# Shaping a nanobody against 4-vinyl reductase

How does a binder grip a surface that mixes negative charge with greasy patches? Burying a carboxylate costs it its water, so it needs polar partners, while aromatic and aliphatic side chains need a close nonpolar fit. The site on the 4-vinyl reductase 4VR of Methanotorris formicicus poses both problems, across helices, strands and loops.

The target sequence is: MSYIAIKKIKEKGSEITLYEIGYEFGKFLKPKNIRELKTFFRKNNLGILEIESRKPFILKVRECAMCGGLEINEPICYFDAGLLAGALECILNKTVVVDEIKCMGQGYDACYFKIGVVNNNPTISEY

The starting nanobody (VHH) is: QVQLQESGGGLVQAGGSLRLSCAASGRTFSKYNVGWFRQAPGKEREFVATVTAHRGITVYADFVKGRFTLSRDNAKNMVYLQMNSLKPEDTAVYYCGAAPPGASYTNENSYKYWGQGTQVTVSS

Predicted structure:
């Protein structure tokens, strides 16, 4: 996905689409472990995926291709967040939600993603 | 455009319960992460809970886990925060906010729409 296309998508409120596309892509990759996911990031020039912390579970992406060179006041790496969620669900066999808490576009040294893991499908009251 | 309005705040004794409501108007309410934040006097606004647009996952701040329950009714454009076992330290103005899907749900700067807030006061 080109840098120009990513910038264009984020401008239109397409963030739903980017996260969901990332999520489905991560499910498609079906990595067996985080090591395979790191290799995928490196070989495809998505950045350098590292484990920042295990409790709380935080991953970081250095040299992130999605937000490098931007000047923004909020995290915007929606495709990466979705990709991590879908991939980690395959690795952990549990429901995963991903929250980008820091972004290189904000001026940080990397993009930081907090990983939420739940044992069950989401519960929402429907009426 | 999304417009949000909180209700259900008030005065309650410690150990009591309140249910906050967030009513939304707008075309795409179901497509937003909807979260609750709170702000006590002299303190920064802090994350309380959110329900995600994708898959409806509820996420809670550590300090309220187990006491608060978040639910969402997309048909009525409502989000509810049931607050049980209230403590004096829960005293704050509670705001509901809406963030684009995929945006950070704990970072207040990712929320593009906010209500005016509802006061919750817990007396000892």
């Amino acid at each position: 996905m080109s840098y120009i296309a990513i910038k264009k998508i984020k401008e239109k409120g397409s963030e739903i689409t980017l996260y969901e596309i990332g999520y489905e892509f991560g499910k498609f990759l079906k990595p067996k472990n985080i090591r395979e996911l790191k290799t995928f990031f490196r070989k495809n020039n998505l950045g350098i995926l590292e484990i920042e912390s295990r409790k709380p579970f935080i991953l970081k992406v250095r040299e992130c291709a999605m937000c490098g060179g931007l000047e923004i006041n909020e995290p915007i790496c929606y495709f990466d967040a979705g990709l991590l969620a879908g991939a980690l669900e395959c690795i952990l066999n549990k429901t995963v939600v991903v929250d980008e808490i820091k972004c290189m576009g904000q001026g940080y040294d990397a993009c930081y993603f907090k990983i939420g893991v739940v044992n069950n499908n989401p519960t929402i009251s429907e009426y | 455009q999304v417009q949000l309005q909180e209700s259900g705040g008030g005065l309650v004794q410690a150990g009591g319960s309140l249910r906050l409501s967030c009513a939304a108007s707008g075309r795409t309410f179901s497509k937003y992460n909807v979260g609750w934040f709170r702000q006590a006097p002299g303190k920064e606004r802090e994350f309380v809970a959110t329900v995600t647009a994708h898959r409806g996952i509820t996420v809670y701040a550590d300090f309220v886990k187990g006491r608060f329950t978040l639910s969402r009714d997309n048909a009525k454009n409502m989000v509810y925060l049931q607050m049980n076992s209230l403590k004096p330290e829960d005293t704050a103005v509670y705001y509901c906010g809406a963030a684009p899907p995929g945006a950070s749900y704990t970072n207040e700067n990712s929320y593009k729409y906010w209500g005016q807030g509802t006061q919750v006061t817990v007396s000892s």

All structures here are computer models, and all binding effects are predicted from them rather than measured. Numbering runs sequentially along each chain, not by an antibody scheme.

At the start, the binder's CDR2 loop meets the target's helical residues Y19, E20, Y23 and E89, while CDR3 lies along the target's strand around D99. Each design makes replacements in the running best, initially the starting nanobody, and is compared with it.

## P100->R and S104->K

In CDR3, P100 has no steady contact, while S104 touches the target's P75 and hydrogen-bonds to its D99 and the backbone of its E100. What do two positive charges do for binding?

Predicted binding is greatly reduced, and the model cannot place the binder reliably. Long side chains may crowd the loop despite the nearby acids, though neither replacement can be blamed alone. Both are dropped.

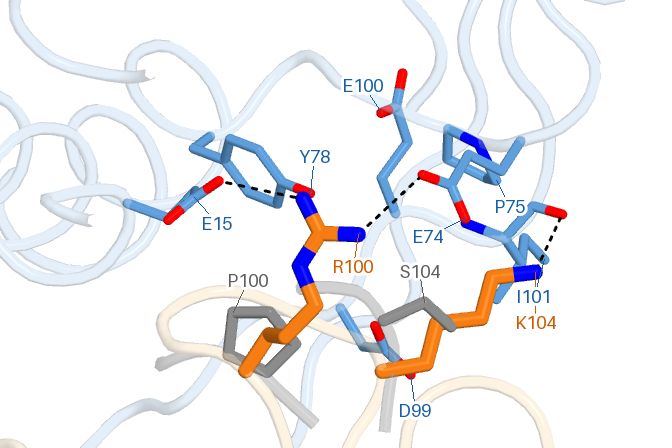
S104->K and P100->R near the target's P75, D99 and E100, with old side chains gray, new ones orange and target residues blue. Each close-up shows one of several predicted models, with close polar atoms joined by dashes; the text counts only contacts that most of the models share.

## T106->S

T106 in CDR3 hydrogen-bonds to the target's D99. Is binding worse or better with serine?

Better, by prediction, and this becomes the running best. Serine keeps the bond as the binder repositions. Shedding the methyl group probably lets the hydroxyl settle more easily against the carboxylate.

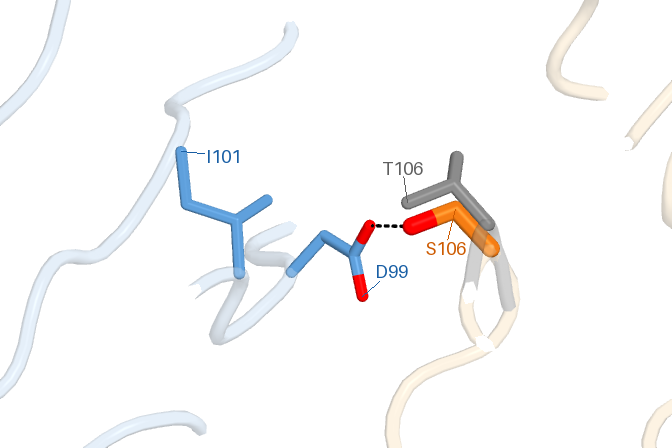
T106->S beside the target's D99 and I101.

## S104->N

S104 still meets the target's P75, D99 and E100. Suppose asparagine takes its place: is binding predicted to drop?

Yes, steeply, and no dependable arrangement emerges. Asparagine can hydrogen-bond but is larger, so this result and the lysine design suggest a shortage of room. Serine stays.

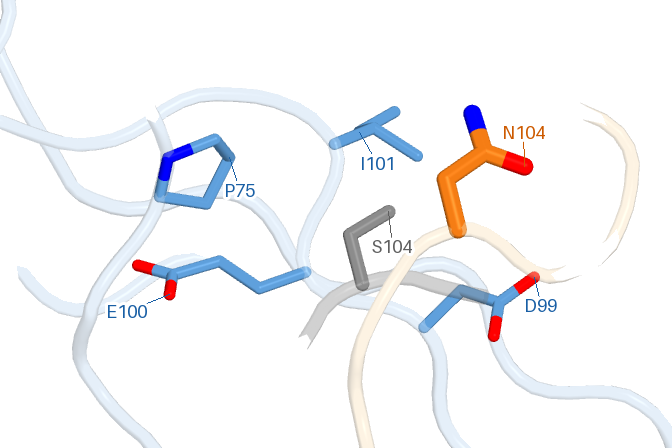
S104->N with the target's P75, D99 and E100.

## S106->G

The binder's S106 hydrogen-bonds to the target's D99. How does affinity change without a side chain here?

Predicted affinity falls, so serine is kept. Glycine bonds to D99 through its backbone, but the binder moves and CDR3 loses contacts with the target's N73, P75 and Y78. The hydroxyl may help hold the loop in place.

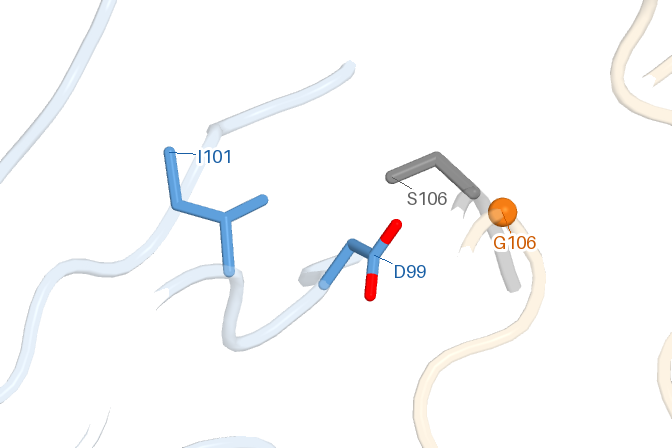
S106->G with the target's D99 and I101.

## H54->F and Y105->F

H54 in CDR2 rests against the target's Y19, E20 and Y23. Y105 in CDR3 touches the target's D99 and bonds to it through the backbone. Where do two phenylalanines land relative to the running best?

Above it in predicted binding, and both are carried forward. F54 keeps the same neighbours, and as the binder shifts, F105 adds the target's V97 and Y127. Less polar rings plausibly suit both patches, but this design cannot divide the credit.

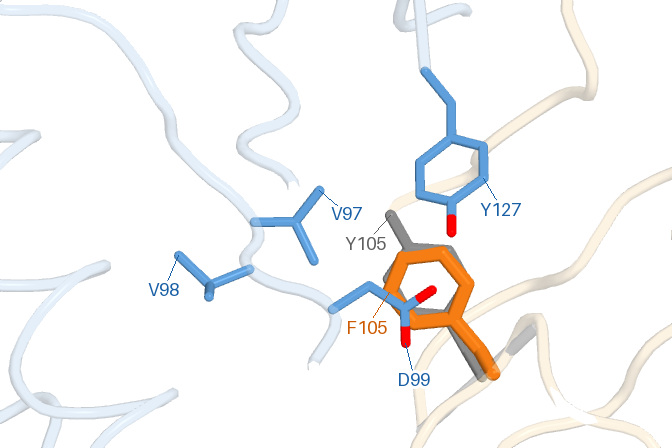
Y105->F among the target's V97, D99 and Y127.

## K31->N and S106->I

K31 in CDR1 forms a salt bridge with the target's E15, and S106 now hydrogen-bonds to the target's D99 and Y127. Would you call this pair a gain or a loss?

Seemingly a large loss in the model, and both are discarded. N31 finds no lasting partner, I106 only grazes the target, and CDR3 loses its hold on the target's P75. Both replacements remove polar interactions, so either could be responsible.

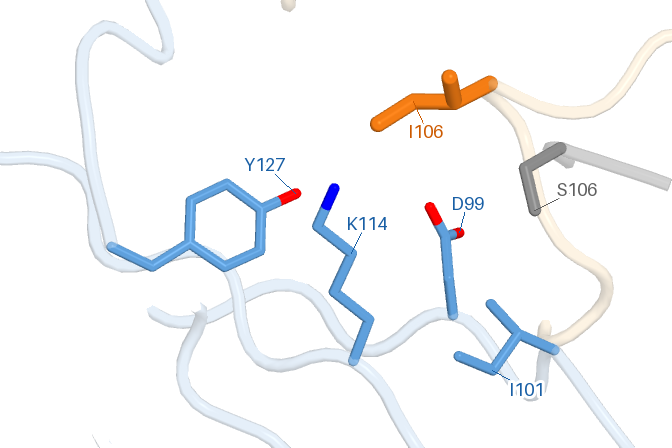
S106->I near the target's D99, K114 and Y127.

## A103->S

A103 in CDR3 leans on the target's Y78. What does adding a hydroxyl do for binding?

Predicted binding is essentially unaltered, so alanine stays. Serine seems small enough to keep the same contact. A new salt bridge from the binder's D62 to the target's K114 brings no evident benefit.

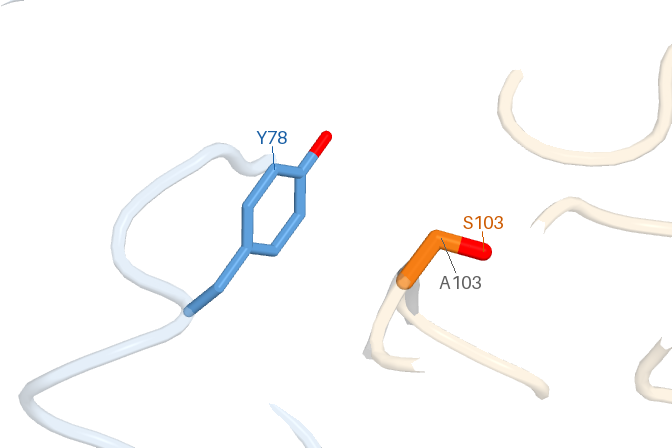
A103->S against the target's Y78.

## A103->S and S106->T

A103 touches the target's Y78, and S106 bonds to the target's D99 and Y127. Is binding worse or better with both replaced?

Worse, the model predicts, and neither is kept. T106 still bonds to D99 but loses Y127. Since A103->S alone was neutral, threonine is the likely cause, again suggesting that its methyl group is in the way.

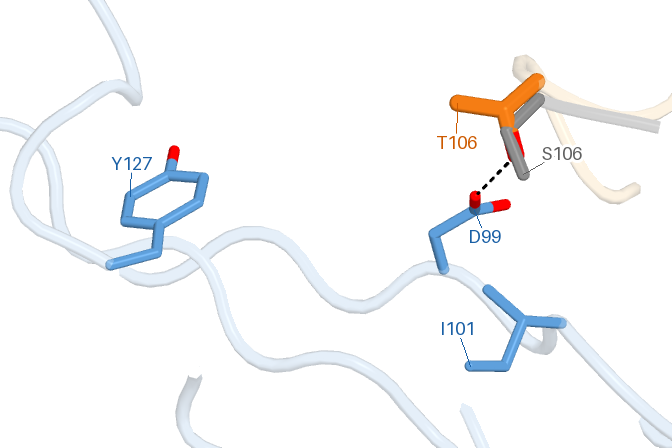
S106->T with the target's D99 and Y127.

## Y32->L and F105->Y

Y32 in CDR1 has no regular target contact, while F105 lies against the target's V97, D99 and Y127. Is binding predicted to drop with these replacements?

Yes, and the running best stands. L32 also lacks a steady partner, and Y105 keeps only D99 as the binder moves. The added hydroxyl may suit this patch poorly, though losing Y32 could also disturb the binder's own loops.

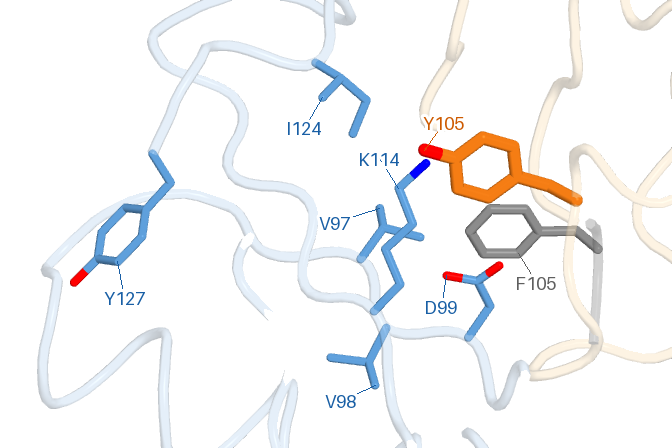
F105->Y near the target's V97, D99 and Y127.

## A103->L

A103 offers the target's Y78 just a methyl group. How does affinity change with a larger hydrophobic side chain?

Predicted affinity falls, and alanine remains. Leucine still touches Y78, but the binder's S104 and N107 leave the target's P75, and S104 loses its bond to the target's E100. The bulk probably pushes the loop outward.

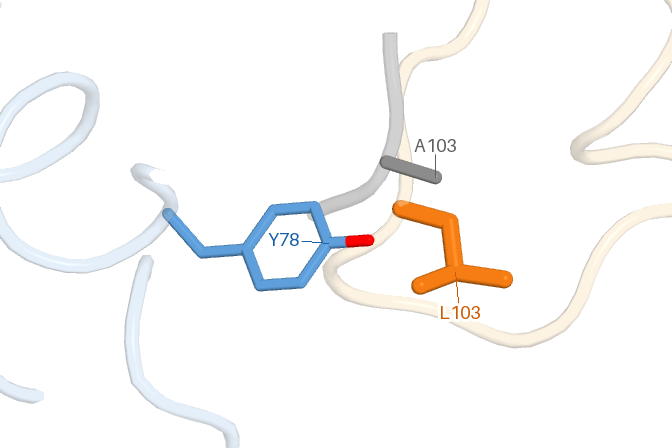
A103->L against the target's Y78.

## F105->L

The ring of F105 meets the target's V97, D99 and Y127. Where does leucine land relative to the running best?

On par in the prediction, so phenylalanine is retained. L105 keeps the backbone bond to D99 and touches Y127, while a shift trades contacts elsewhere. Nonpolar bulk seems to matter more here than aromaticity.

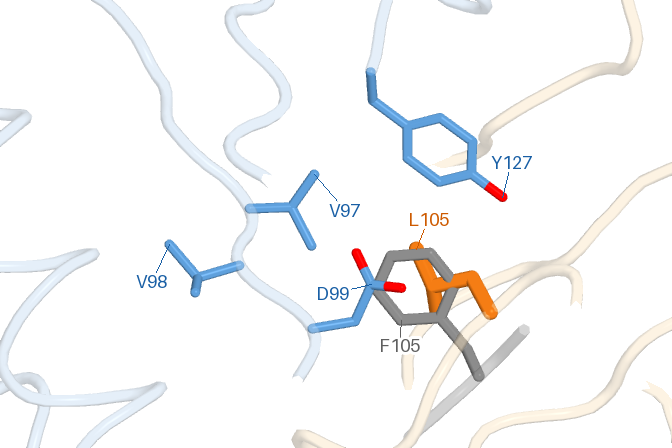
F105->L with the target's V97, D99 and Y127.

## F54->H

F54 sits against the target's Y19, E20 and Y23. Is returning to histidine a gain or a loss?

Seemingly a predicted loss, so F54 stays. Histidine touches the same residues, but its smaller, more polar ring probably covers the tyrosines less well. This isolates a benefit of F54 within the earlier pair.

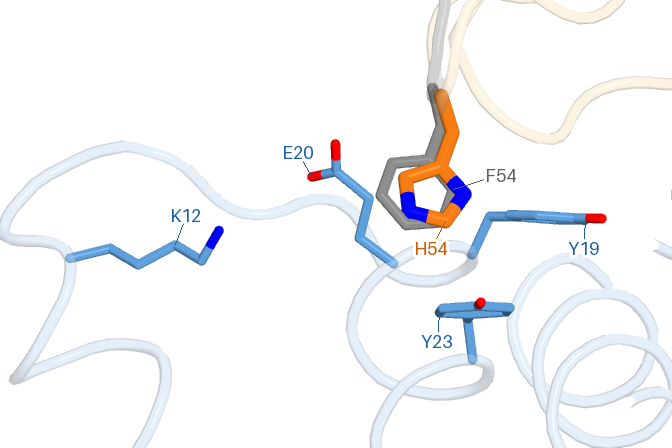
F54->H beside the target's Y19, E20 and Y23.

## V59->A

V59 in CDR2 touches Y127 at the end of the target chain. What does trimming it do for binding?

Predicted binding is enhanced, making this the running best. The binder resettles with A59 against the target's I124, and the binder's I57 gains the target's V118 and P122. The smaller side chain probably lets the target's tail lie closer to CDR2, outweighing S104's lost contacts with the target's P75, D99 and E100.

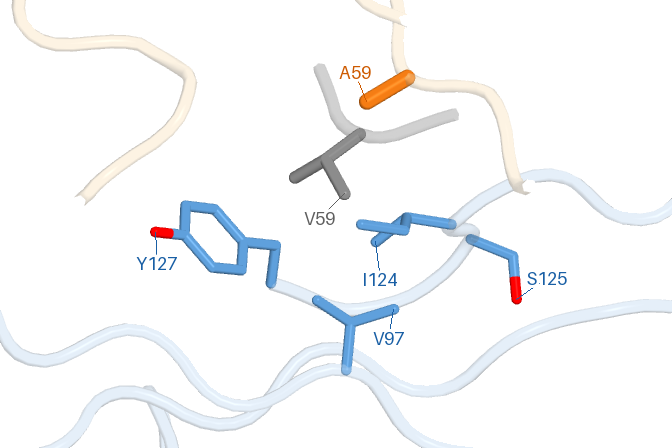
V59->A near the target's I124 and Y127.

## K31->R

The binder's K31 now bonds to the backbone of the target's S14 and touches its E15 and T17. Is binding worse or better with arginine?

Far worse by prediction, so lysine stays. R31 trades S14 and E15 for contact with the target's I16, a hydrogen bond to T17 and a salt bridge with E20. These favorable-looking contacts do not explain the drop.

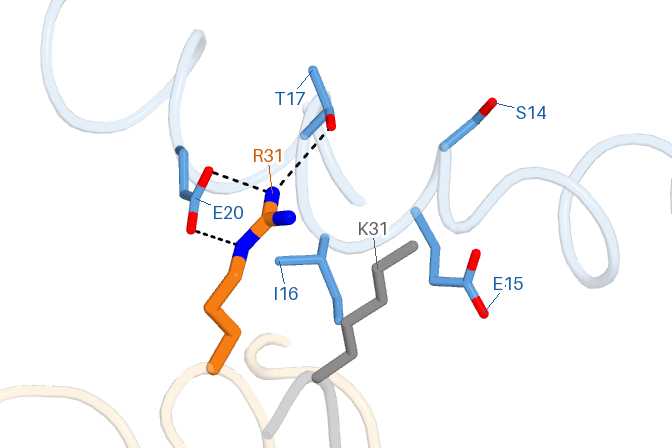
K31->R among the target's S14, E15, T17 and E20.

## P101->D and F105->Y

P101 in CDR3 rests on the target's T17 and Y19. F105 now touches the target's I124 and Y127, with its backbone bonded to D99. Is binding predicted to drop with this pair?

Yes, and both are rejected. D101 loses Y19 and brings negative charge near the target's E20, Y105 leaves I124 and Y127, and CDR2 loses the target's P122. Charge repulsion and a poorly placed hydroxyl may each contribute.

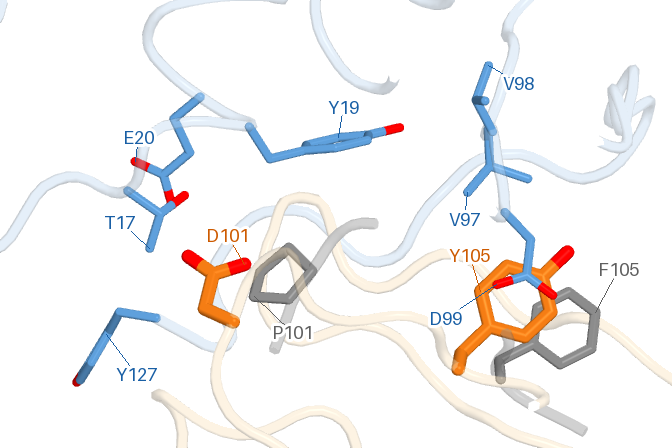
F105->Y and P101->D with the target's Y19, E20, D99 and Y127.

## S30->R

S30 in CDR1 just brushes the target's E15. How does affinity respond to an opposite charge here?

Predicted affinity holds steady, and serine is kept. R30 forms a salt bridge with E15, but such a pair, if exposed to water, may only repay the cost of desolvating and ordering it.

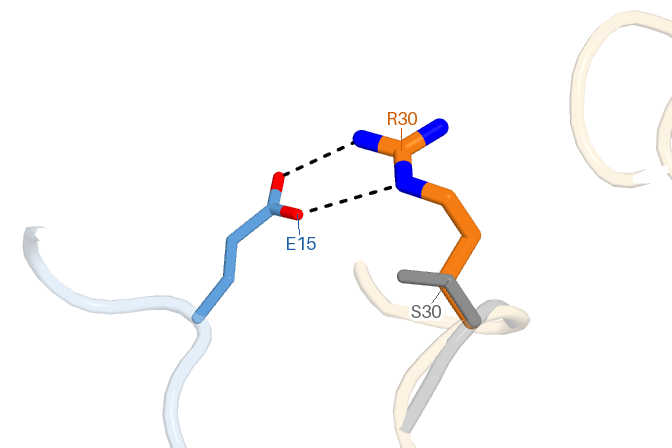
S30->R beside the target's E15.

## P101->I

The binder's P101 touches the target's T17 and Y19. Would you expect isoleucine to be a gain or a loss?

Seemingly a large loss in predicted binding, so proline stays. I101 keeps both neighbours and adds the target's E20, but the binder shifts and its I57 leaves the target's V118 and P122. Proline's compact, rigid ring probably sets a loop shape that neither isoleucine nor aspartate preserves.

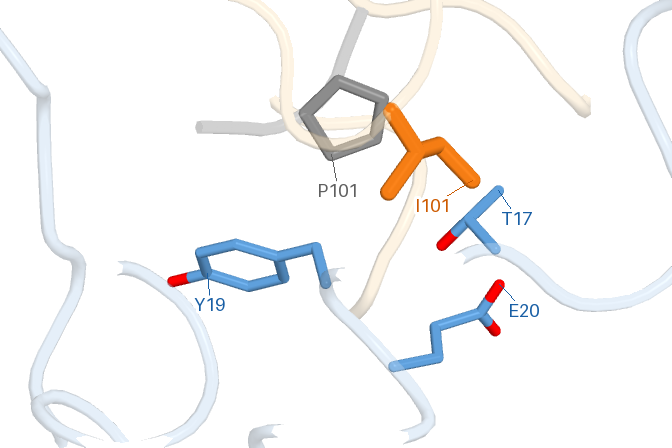
P101->I with the target's T17, Y19 and E20.

## The resulting nanobody

The best design overall carries H54->F, V59->A, Y105->F and T106->S. Its interface is modelled with confidence, and it is predicted to bind far better than the start.

Its sequence is: QVQLQESGGGLVQAGGSLRLSCAASGRTFSKYNVGWFRQAPGKEREFVATVTAFRGITAYADFVKGRFTLSRDNAKNMVYLQMNSLKPEDTAVYYCGAAPPGASFSNENSYKYWGQGTQVTVSS

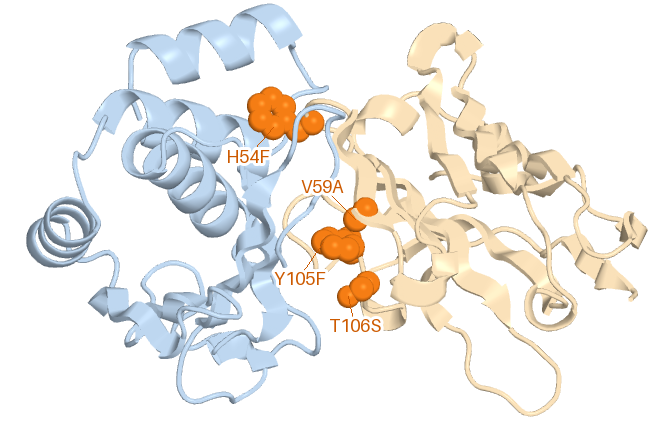
The final complex, with the target pale blue, the binder pale orange and side chains that differ from the start as orange spheres.

## What this target wants

In CDR2, the predictions favor a nonpolar ring at position 54 against the target's Y19 and Y23, and a small side chain at 59. The binder's R55 pairs with the target's E89, while its I57 and the backbone of its T58 hold the target's tail around P122. These neighbours carry contacts but were never varied.

In CDR3, the predictions favor proline at 101, alanine or serine at 103 against the target's Y78, and serine at 104 and 106, even though those serines show no steady contact in the final model. Position 105 bonds through its backbone to the target's D99 and suits phenylalanine or leucine, while tyrosine is doubtful, having been replaced or restored only in pairs. In CDR1, lysine is favored at 31, beside the target's E15.

The models argue against extra bulk at binder positions 103, 104 and 106, against stripping 106 to glycine, and tentatively against negative charge near the target's E20. Although the site is rich in acids, no added arginine or lysine improves predicted binding. The predicted gains come from smaller or less polar side chains that appear to fit the surface more closely.